Interviewer: A tryptophan sits on a loop at this site, near acidic residues and methionines. It belongs to a bacterial enzyme of histidine biosynthesis, 1-(5-phosphoribosyl)-5-[(5-phosphoribosylamino)methylideneamino] imidazole-4-carboxamide isomerase.

The target: MQILPAIDLKDHKVVRLSQGKMGTAKIYSEDILLVAKRWVDAGATRLHLVDLNGAFEGKPVHFDEVKKLLHSFPSVQFEIGGGIRSIETIKKYFQTGVHFCILGTVALKNPELLKEAVSLFPSKIILGVDAKAGMVATEGWDEVSRLKATSLAKKCESLSLESIIFTDVAKDGMMQGMSLNSIEEMAKASAIPIIASGGFTSLEDIKALKKIKNVKGVIAGKALYEGLVDLKEAIALSA

The starting minibinder, of 74 residues: DDRRERLRRRYEDLFRAFRRALYRDLDRLLDEFRRELRRARDRDERRRLIEEYIDRVFREYRIQKYLFYRELFF

Computed backbone of the complex, before any changes:
């Protein structure tokens, strides 16, 4: 099982909204290459990139930063999402040497694009699925559909997707850790490997995920940026 | 009870972080808009800059809202 450190790109920096001490909130903003180096030096071999500006503009904003990352860390795999809404954009990313393109909401709104992308780039397209209580959600969980995430996974099973990144939030939305039952249901729903996302905060989460067949990795954000988990130790445990 | 009070304090802390992040970025956008507006050469360019600035403000809010929800949920 792989640990995938997350790197959220906004305005040419790595960003996170961090919870601080009582009455003090923190805005994490650091240099992109410095953050990537930290995770690569700890042993990460695949990094999860999100172009937050691109996601809401509908086109890549951090294309040059992705190129710099690939140049600086040639032995590391990179997956990129955010603002990927055309075959032209997918082709441009793959020409940089990026390893995987993530299609999220666009895949739901344009199934023909998803089919074409996978046909042209078998095993290099990742489907990003956000859910709330197992139901597919969009607009940052503002809109919840009547489509079960497991049903969507089954519908896509014949496509040569590299993986499905699955992020599920419990109905009440409280800080209750990973939605392990929901992850297990997704892992059983199709042969497509699952990358678990959301709620990873401890080494115990790794132990739990390793018991679930068809989970190939976990995205690590909060746990790393807030120092809840040592990445080198997490990678060793996940092997 | 104590659980509800802890959750309320968490919401308030995260919302304060959201507001601080949003206001900082909106101030940057305003400064950029002011510089671009000074260099505008005609009425049509000014109109385009204003419309673009408004669009950027709404996109900034949506990004910060997404970050807030993600931190709240995870």

What evidence do we have?

Designer: All structures and binding outcomes here are computed, not measured. Each mutant is compared with the baseline, the best design so far.

Interviewer: Take L14Q, A17Y and L67F. Binder Leu14 rests on target Gln19, Ala17 on target Leu17 and Ala25, and Leu67 on target Leu52. What happens?

Designer: The mutant is much less likely to bind, by the model, and has no reliable placement. The two new rings may crowd the interface, but no replacement is isolated.

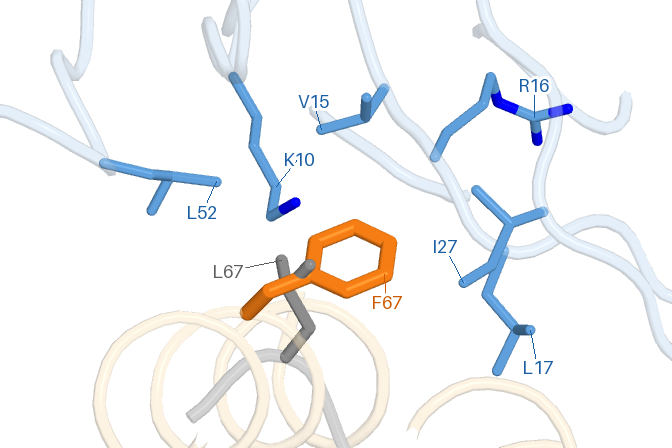
L67F near target Val15, Leu17 and Leu52, with the old side chain gray, the new one orange and target residues blue. These views use one predicted model apiece and draw its polar contacts as dashes; the text counts only contacts that most of the models share.

Interviewer: And Y11S, Q64M and Y66D? Binder Tyr11 contacts target Met174, Gln64 grazes target Lys10, and Tyr66 lies against target Leu52, Phe56, Gly140 and Trp141.

Designer: By the model, binding is less likely. The binder shifts, and although Met64 packs against target Lys10, Ser11 and Asp66 hardly reach the target. Losing both rings probably leaves hydrophobic surface uncovered.

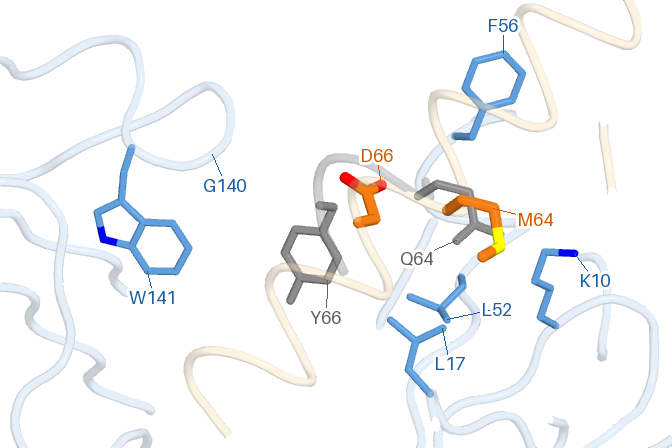
Y66D and Q64M with target Lys10, Leu52, Phe56 and Trp141.

Interviewer: What about D55R? Binder Asp55 has no lasting contact with the target.

Designer: The predicted chance of binding is about the same. Arg55 finds no steady partner either, which may be why reversing the charge matters little here.

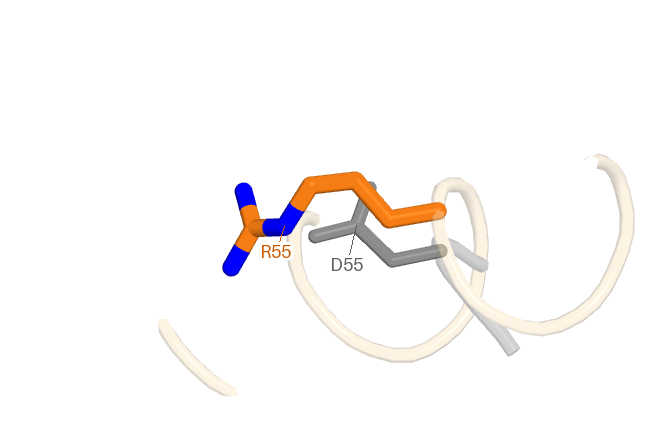
D55R, with no target residue close enough to draw.

Interviewer: Now D13Q with R59N. Binder Asp13 brushes target Gln19, Gly23 and Ala25, while Arg59 leans on target Phe56 and Glu57.

Designer: This pair is far less likely to bind, by the model. No dependable pose emerges, so there are no contacts to explain the drop.

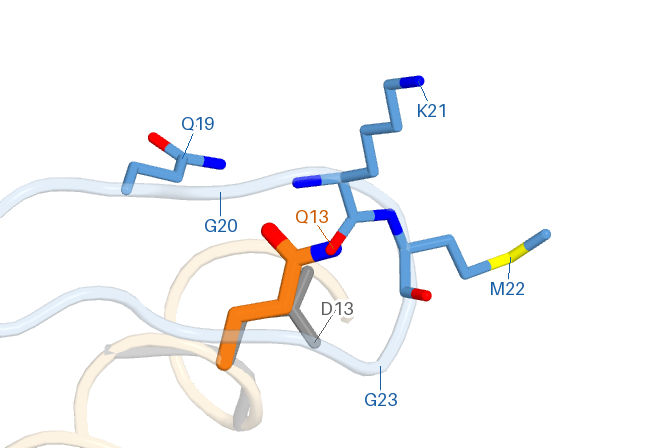
D13Q laid onto the earlier pose, beside target Gln19 through Gly23.

Interviewer: How does A21G fare? Binder Ala21 sits against target Ile27.

Designer: The model makes it less likely to bind. Gly21 only skims that isoleucine, and binder Glu71 and Phe74 lose their bonds to target Lys222. Glycine removes a methyl group and tends to loosen helices, and either effect could contribute.

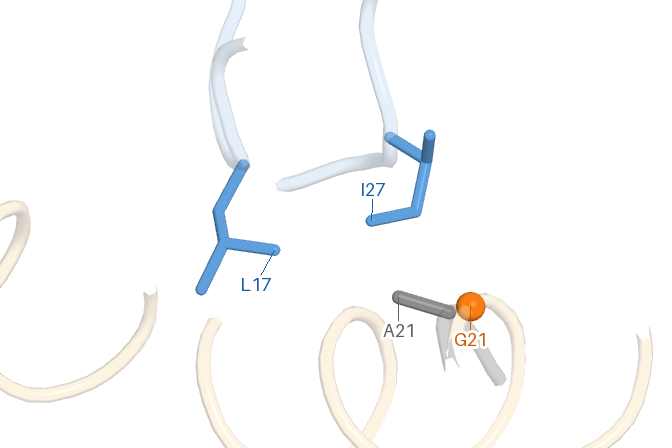
A21G beside target Leu17 and Ile27.

Interviewer: Consider L14S with F74N. Binder Leu14 touches target Gln19. Phe74 nestles among target Trp141, Thr167, Val169 and Gly198, its backbone hydrogen-bonded to target Lys222.

Designer: Binding becomes less likely, by the model. Ser14 makes only glancing contact, and Asn74 trades the packing for a hydrogen bond to target Gly199's backbone. That pocket probably prefers nonpolar bulk, though either replacement could be responsible.

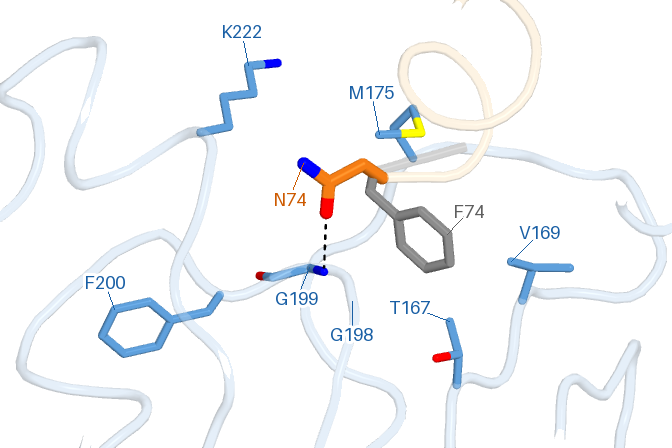
F74N among target Thr167, Val169, Gly198 and Gly199.

Interviewer: What of K65L, Y66H and R70S? Binder Lys65 forms a salt bridge with target Asp142, and Tyr66 covers the patch around target Phe56. Arg70 pairs with target Asp8, near the like-charged target Arg16.

Designer: The model rates this mutant much less likely to bind. Leu65 and Ser70 hold no steady contact, and His66 keeps only target Phe56. Losing charge pairing and aromatic packing together is the likely cost.

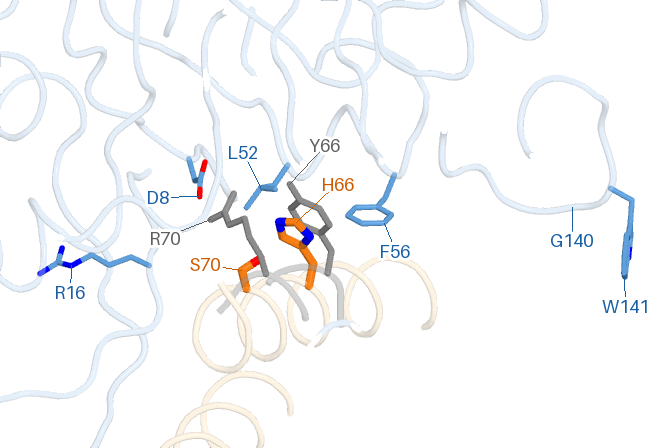
Y66H and R70S with target Asp8, Arg16, Phe56 and Trp141.

Interviewer: And R62M? Binder Arg62 lies on target Phe56 and pairs with target Glu139.

Designer: It is about as likely to bind as the baseline, by the model. Met62 keeps the phenylalanine contact without the salt bridge, suggesting that this charge pair is dispensable.

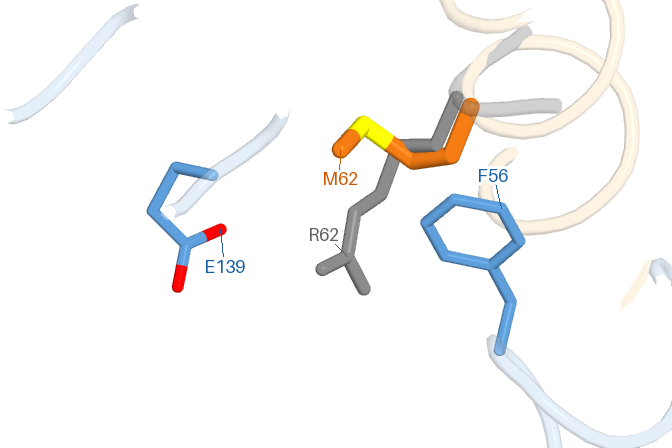
R62M beside target Phe56 and Glu139.

Interviewer: Suppose that same arginine changes through R62K, alongside R24S. Binder Arg24 rests against target Ile27.

Designer: That mutant is less likely to bind, by the model. Lys62 still meets target Phe56, but Ser24 loses contact, and binder Glu71 parts from target Lys222. Since position 62 tolerates methionine, I suspect serine's short reach, though the pair cannot prove it.

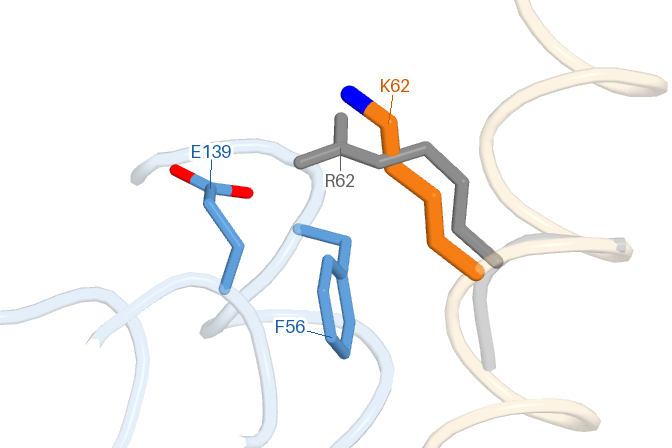
R62K beside target Phe56 and Glu139.

Interviewer: What does D13Q do alone, given binder Asp13's light contact around target Gly23?

Designer: It lowers the predicted likelihood of binding. Gln13 hydrogen-bonds to that glycine's backbone, yet binder Glu71 and Phe74 let go of target Lys222. The longer side chain may nudge the binder, gaining locally at a cost elsewhere.

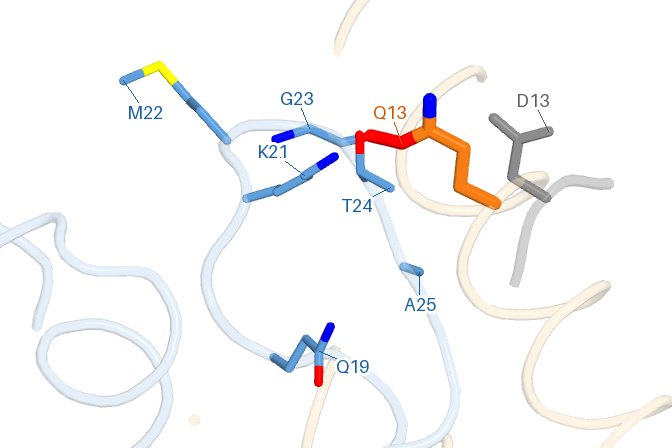
D13Q near target Gln19, Gly23 and Ala25.

Interviewer: Then L7M, R70I and F73L? Binder Leu7 contacts target Met174, Arg70 pairs with target Asp8, and Phe73 lies against target Trp141, Val169 and Gly173.

Designer: By the model, binding is far less likely. The binder adopts a different pose, with Met7 free, Ile70 on target Lys155, and Leu73 at target Pro111, Glu112 and Lys115. Losing the charge and the ring may leave too little to hold the original position.

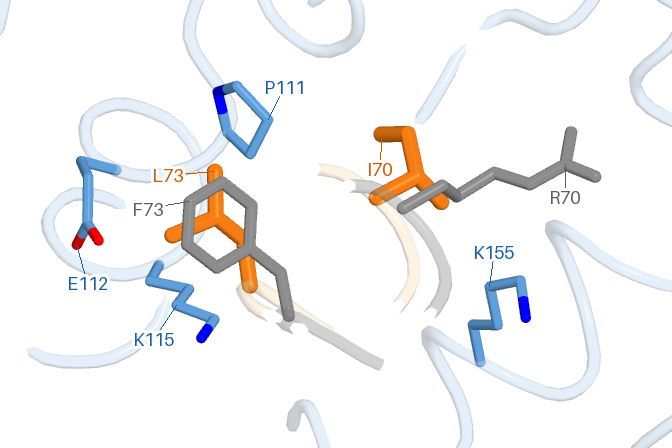
F73L and R70I, with the old binder laid onto the new pose, near target Pro111, Glu112, Lys115 and Lys155.

Interviewer: How about K65P with E71D? Binder Lys65 pairs with target Asp142. Glu71 bridges target Arg16 and Lys222 and touches target Leu17, with target Glu226 nearby.

Designer: This one is much less likely to bind, by the model, and its placement is uncertain. Proline could disrupt the second helix, and aspartate might fall short of its partners, but the effects cannot be separated.

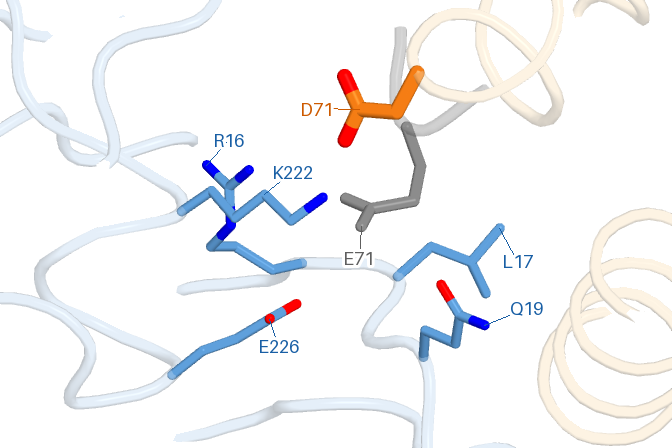
E71D laid onto the earlier pose, near target Arg16, Lys222 and Glu226.

Interviewer: And Y69K? Binder Tyr69 just brushes target Gly140 and Asp142.

Designer: The mutant is more likely to bind, by the model, and replaces the starting design as the baseline. Lys69 forms a salt bridge with that aspartate and a hydrogen bond to the glycine's backbone. A flexible, positive side chain seems to suit this acidic loop better than a loosely placed ring.

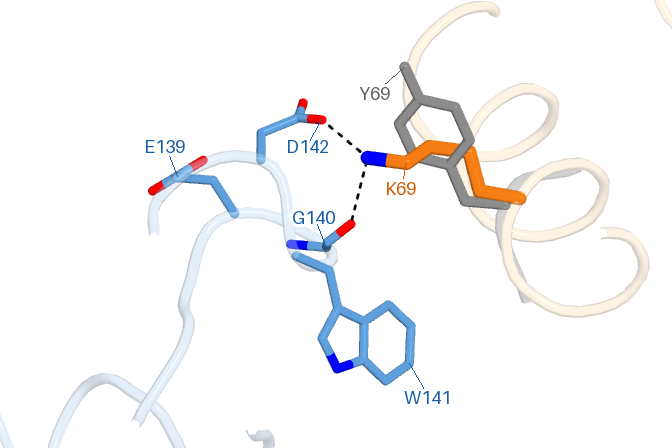
Y69K beside target Glu139, Gly140, Trp141 and Asp142.

Interviewer: What about R62K alone, where binder Arg62 meets target Phe56 and Glu139?

Designer: Binding is about equally likely, by the model. Lys62 keeps the packing and drops the salt bridge, as methionine does. That points further toward R24S in the earlier pair, although the baseline differs.

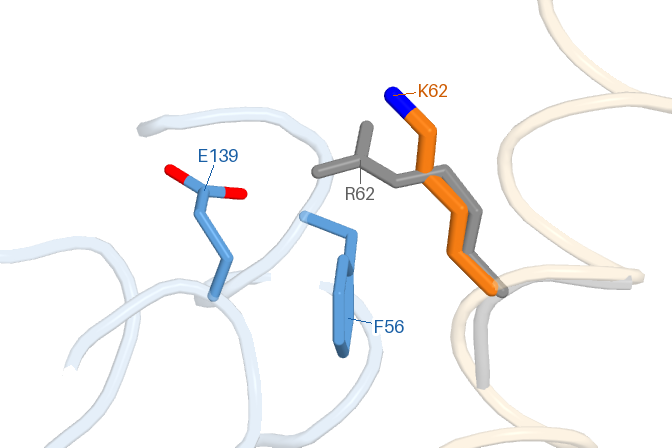
R62K with target Phe56 and Glu139.

Interviewer: Take A21L, R70H and F73H. Binder Ala21 touches target Ile27, and Arg70 pairs with target Asp8. Phe73 contacts target Trp141 and Val169 and shares a backbone hydrogen bond with target Met175.

Designer: The model finds binding far less likely. Leu21 adds contact with target Leu17, and His73 stays packed while hydrogen-bonding to target Gly173's backbone. His70, however, has no steady partner, and binder Phe74 loses some packing. The missing arginine is a plausible cause, though not an isolated one.

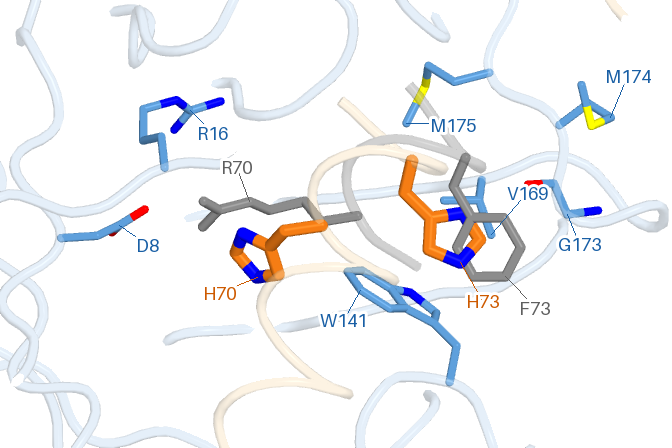
F73H and R70H with target Asp8, Arg16, Trp141 and Gly173.

Interviewer: And I50R, K69M and F74M? Binder Ile50 has no steady target contact, Lys69 holds target Gly140 and Asp142, and Phe74 fills the pocket by target Trp141 and Thr167.

Designer: The modelled likelihood of binding hardly changes, so the baseline stays. Arg50 and Met69 have no lasting partners, while Met74 still packs against target Trp141, Thr167 and Gly198. Methionine seems an adequate filler. The contacts don't explain why losing Lys69's bonds shows no net cost.

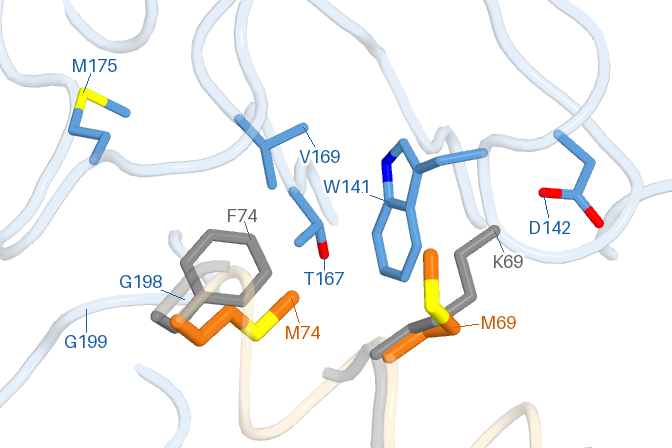
F74M and K69M with target Trp141, Asp142, Thr167 and Gly198.

Interviewer: What comes of L7F with R59T? In this baseline, binder Leu7 grazes target Met175 and Arg59 rests on target Glu57.

Designer: Together they are more likely to bind, by the model, and both are carried forward. Phe7 packs against target Met174, while Thr59 makes only faint contact. Binder Arg3, Arg4 and Arg9 gain contacts with target Asp172, Met174 and Met22, respectively, as binder Arg10 loses its hold. The ring may help reseat the first helix, but credit belongs to the pair.

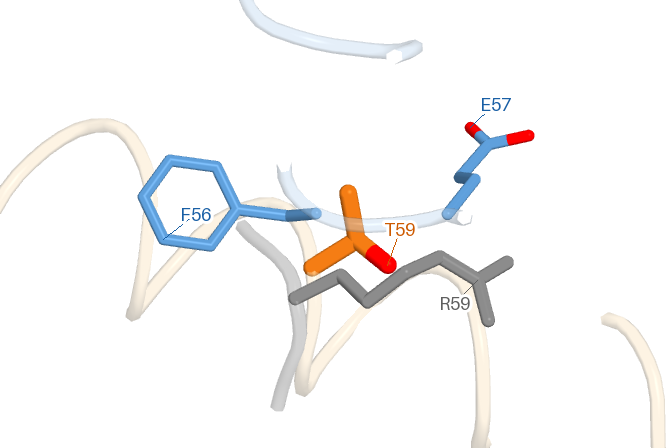
R59T beside target Phe56 and Glu57.

Interviewer: And D55R, Q64W and F73Y? Binder Asp55 has no steady partner, Gln64 skims target Lys10 and Ile27, and Phe73 contacts target Trp141 and Val169.

Designer: By the model, this mutant is more likely to bind, and it becomes the baseline. Arg55 now pairs with target Glu57. Trp64 spreads across target Lys10, Val15 and Ile27, and Tyr73 adds target Gly173 to its packing. Broader coverage probably helps, but the shares are unknown, and D55R alone makes no clear difference in the starting design.

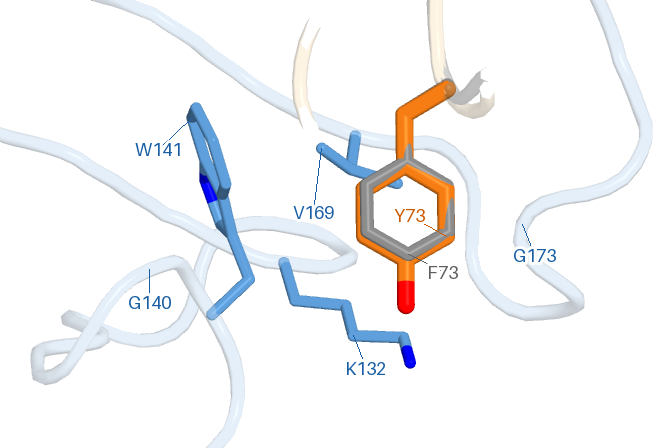
F73Y among target Lys132, Trp141, Val169 and Gly173.

Interviewer: Which design is best overall?

Designer: That one, carrying L7F, D55R, R59T, Q64W, Y69K and F73Y. By the model, it is far more likely to bind than the starting design, and its interface is confidently predicted.

Its sequence: DDRRERFRRRYEDLFRAFRRALYRDLDRLLDEFRRELRRARDRDERRRLIEEYIRRVFTEYRIWKYLFKRELYF

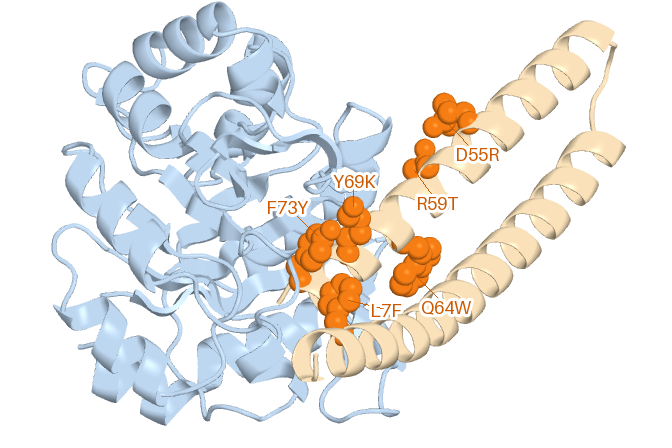
The final complex, with the target pale blue, the binder pale orange and side chains that differ from the start as orange spheres.

Interviewer: So what does this target want from a binder?

Designer: The predictions favor nonpolar bulk around target Trp141, supplied by rings at binder positions 66 and 73 and by phenylalanine, or perhaps methionine, at 74. Binder Ile63 and Leu67 cover target Leu52, Trp64 lies across target Val15 and Ile27, and Phe7 meets target Met174.

They also favor matched charges: binder Arg70 toward target Asp8, binder Glu71 toward target Lys222, and binder Lys65 and Lys69 toward target Asp142. Every mutant lacking Arg70 is predicted to be far poorer, although each carries other replacements too. Binder position 62 is more forgiving, accepting arginine, lysine or methionine against target Phe56.

On the first helix, the predictions favor keeping binder Ala21 and Asp13, which in the final design hydrogen-bonds to the backbone of target Gly23 through Ala25. They argue against glycine at 21 and glutamine at 13. From combined replacements, they more tentatively warn against proline within the second helix and small polar side chains in place of the packed rings.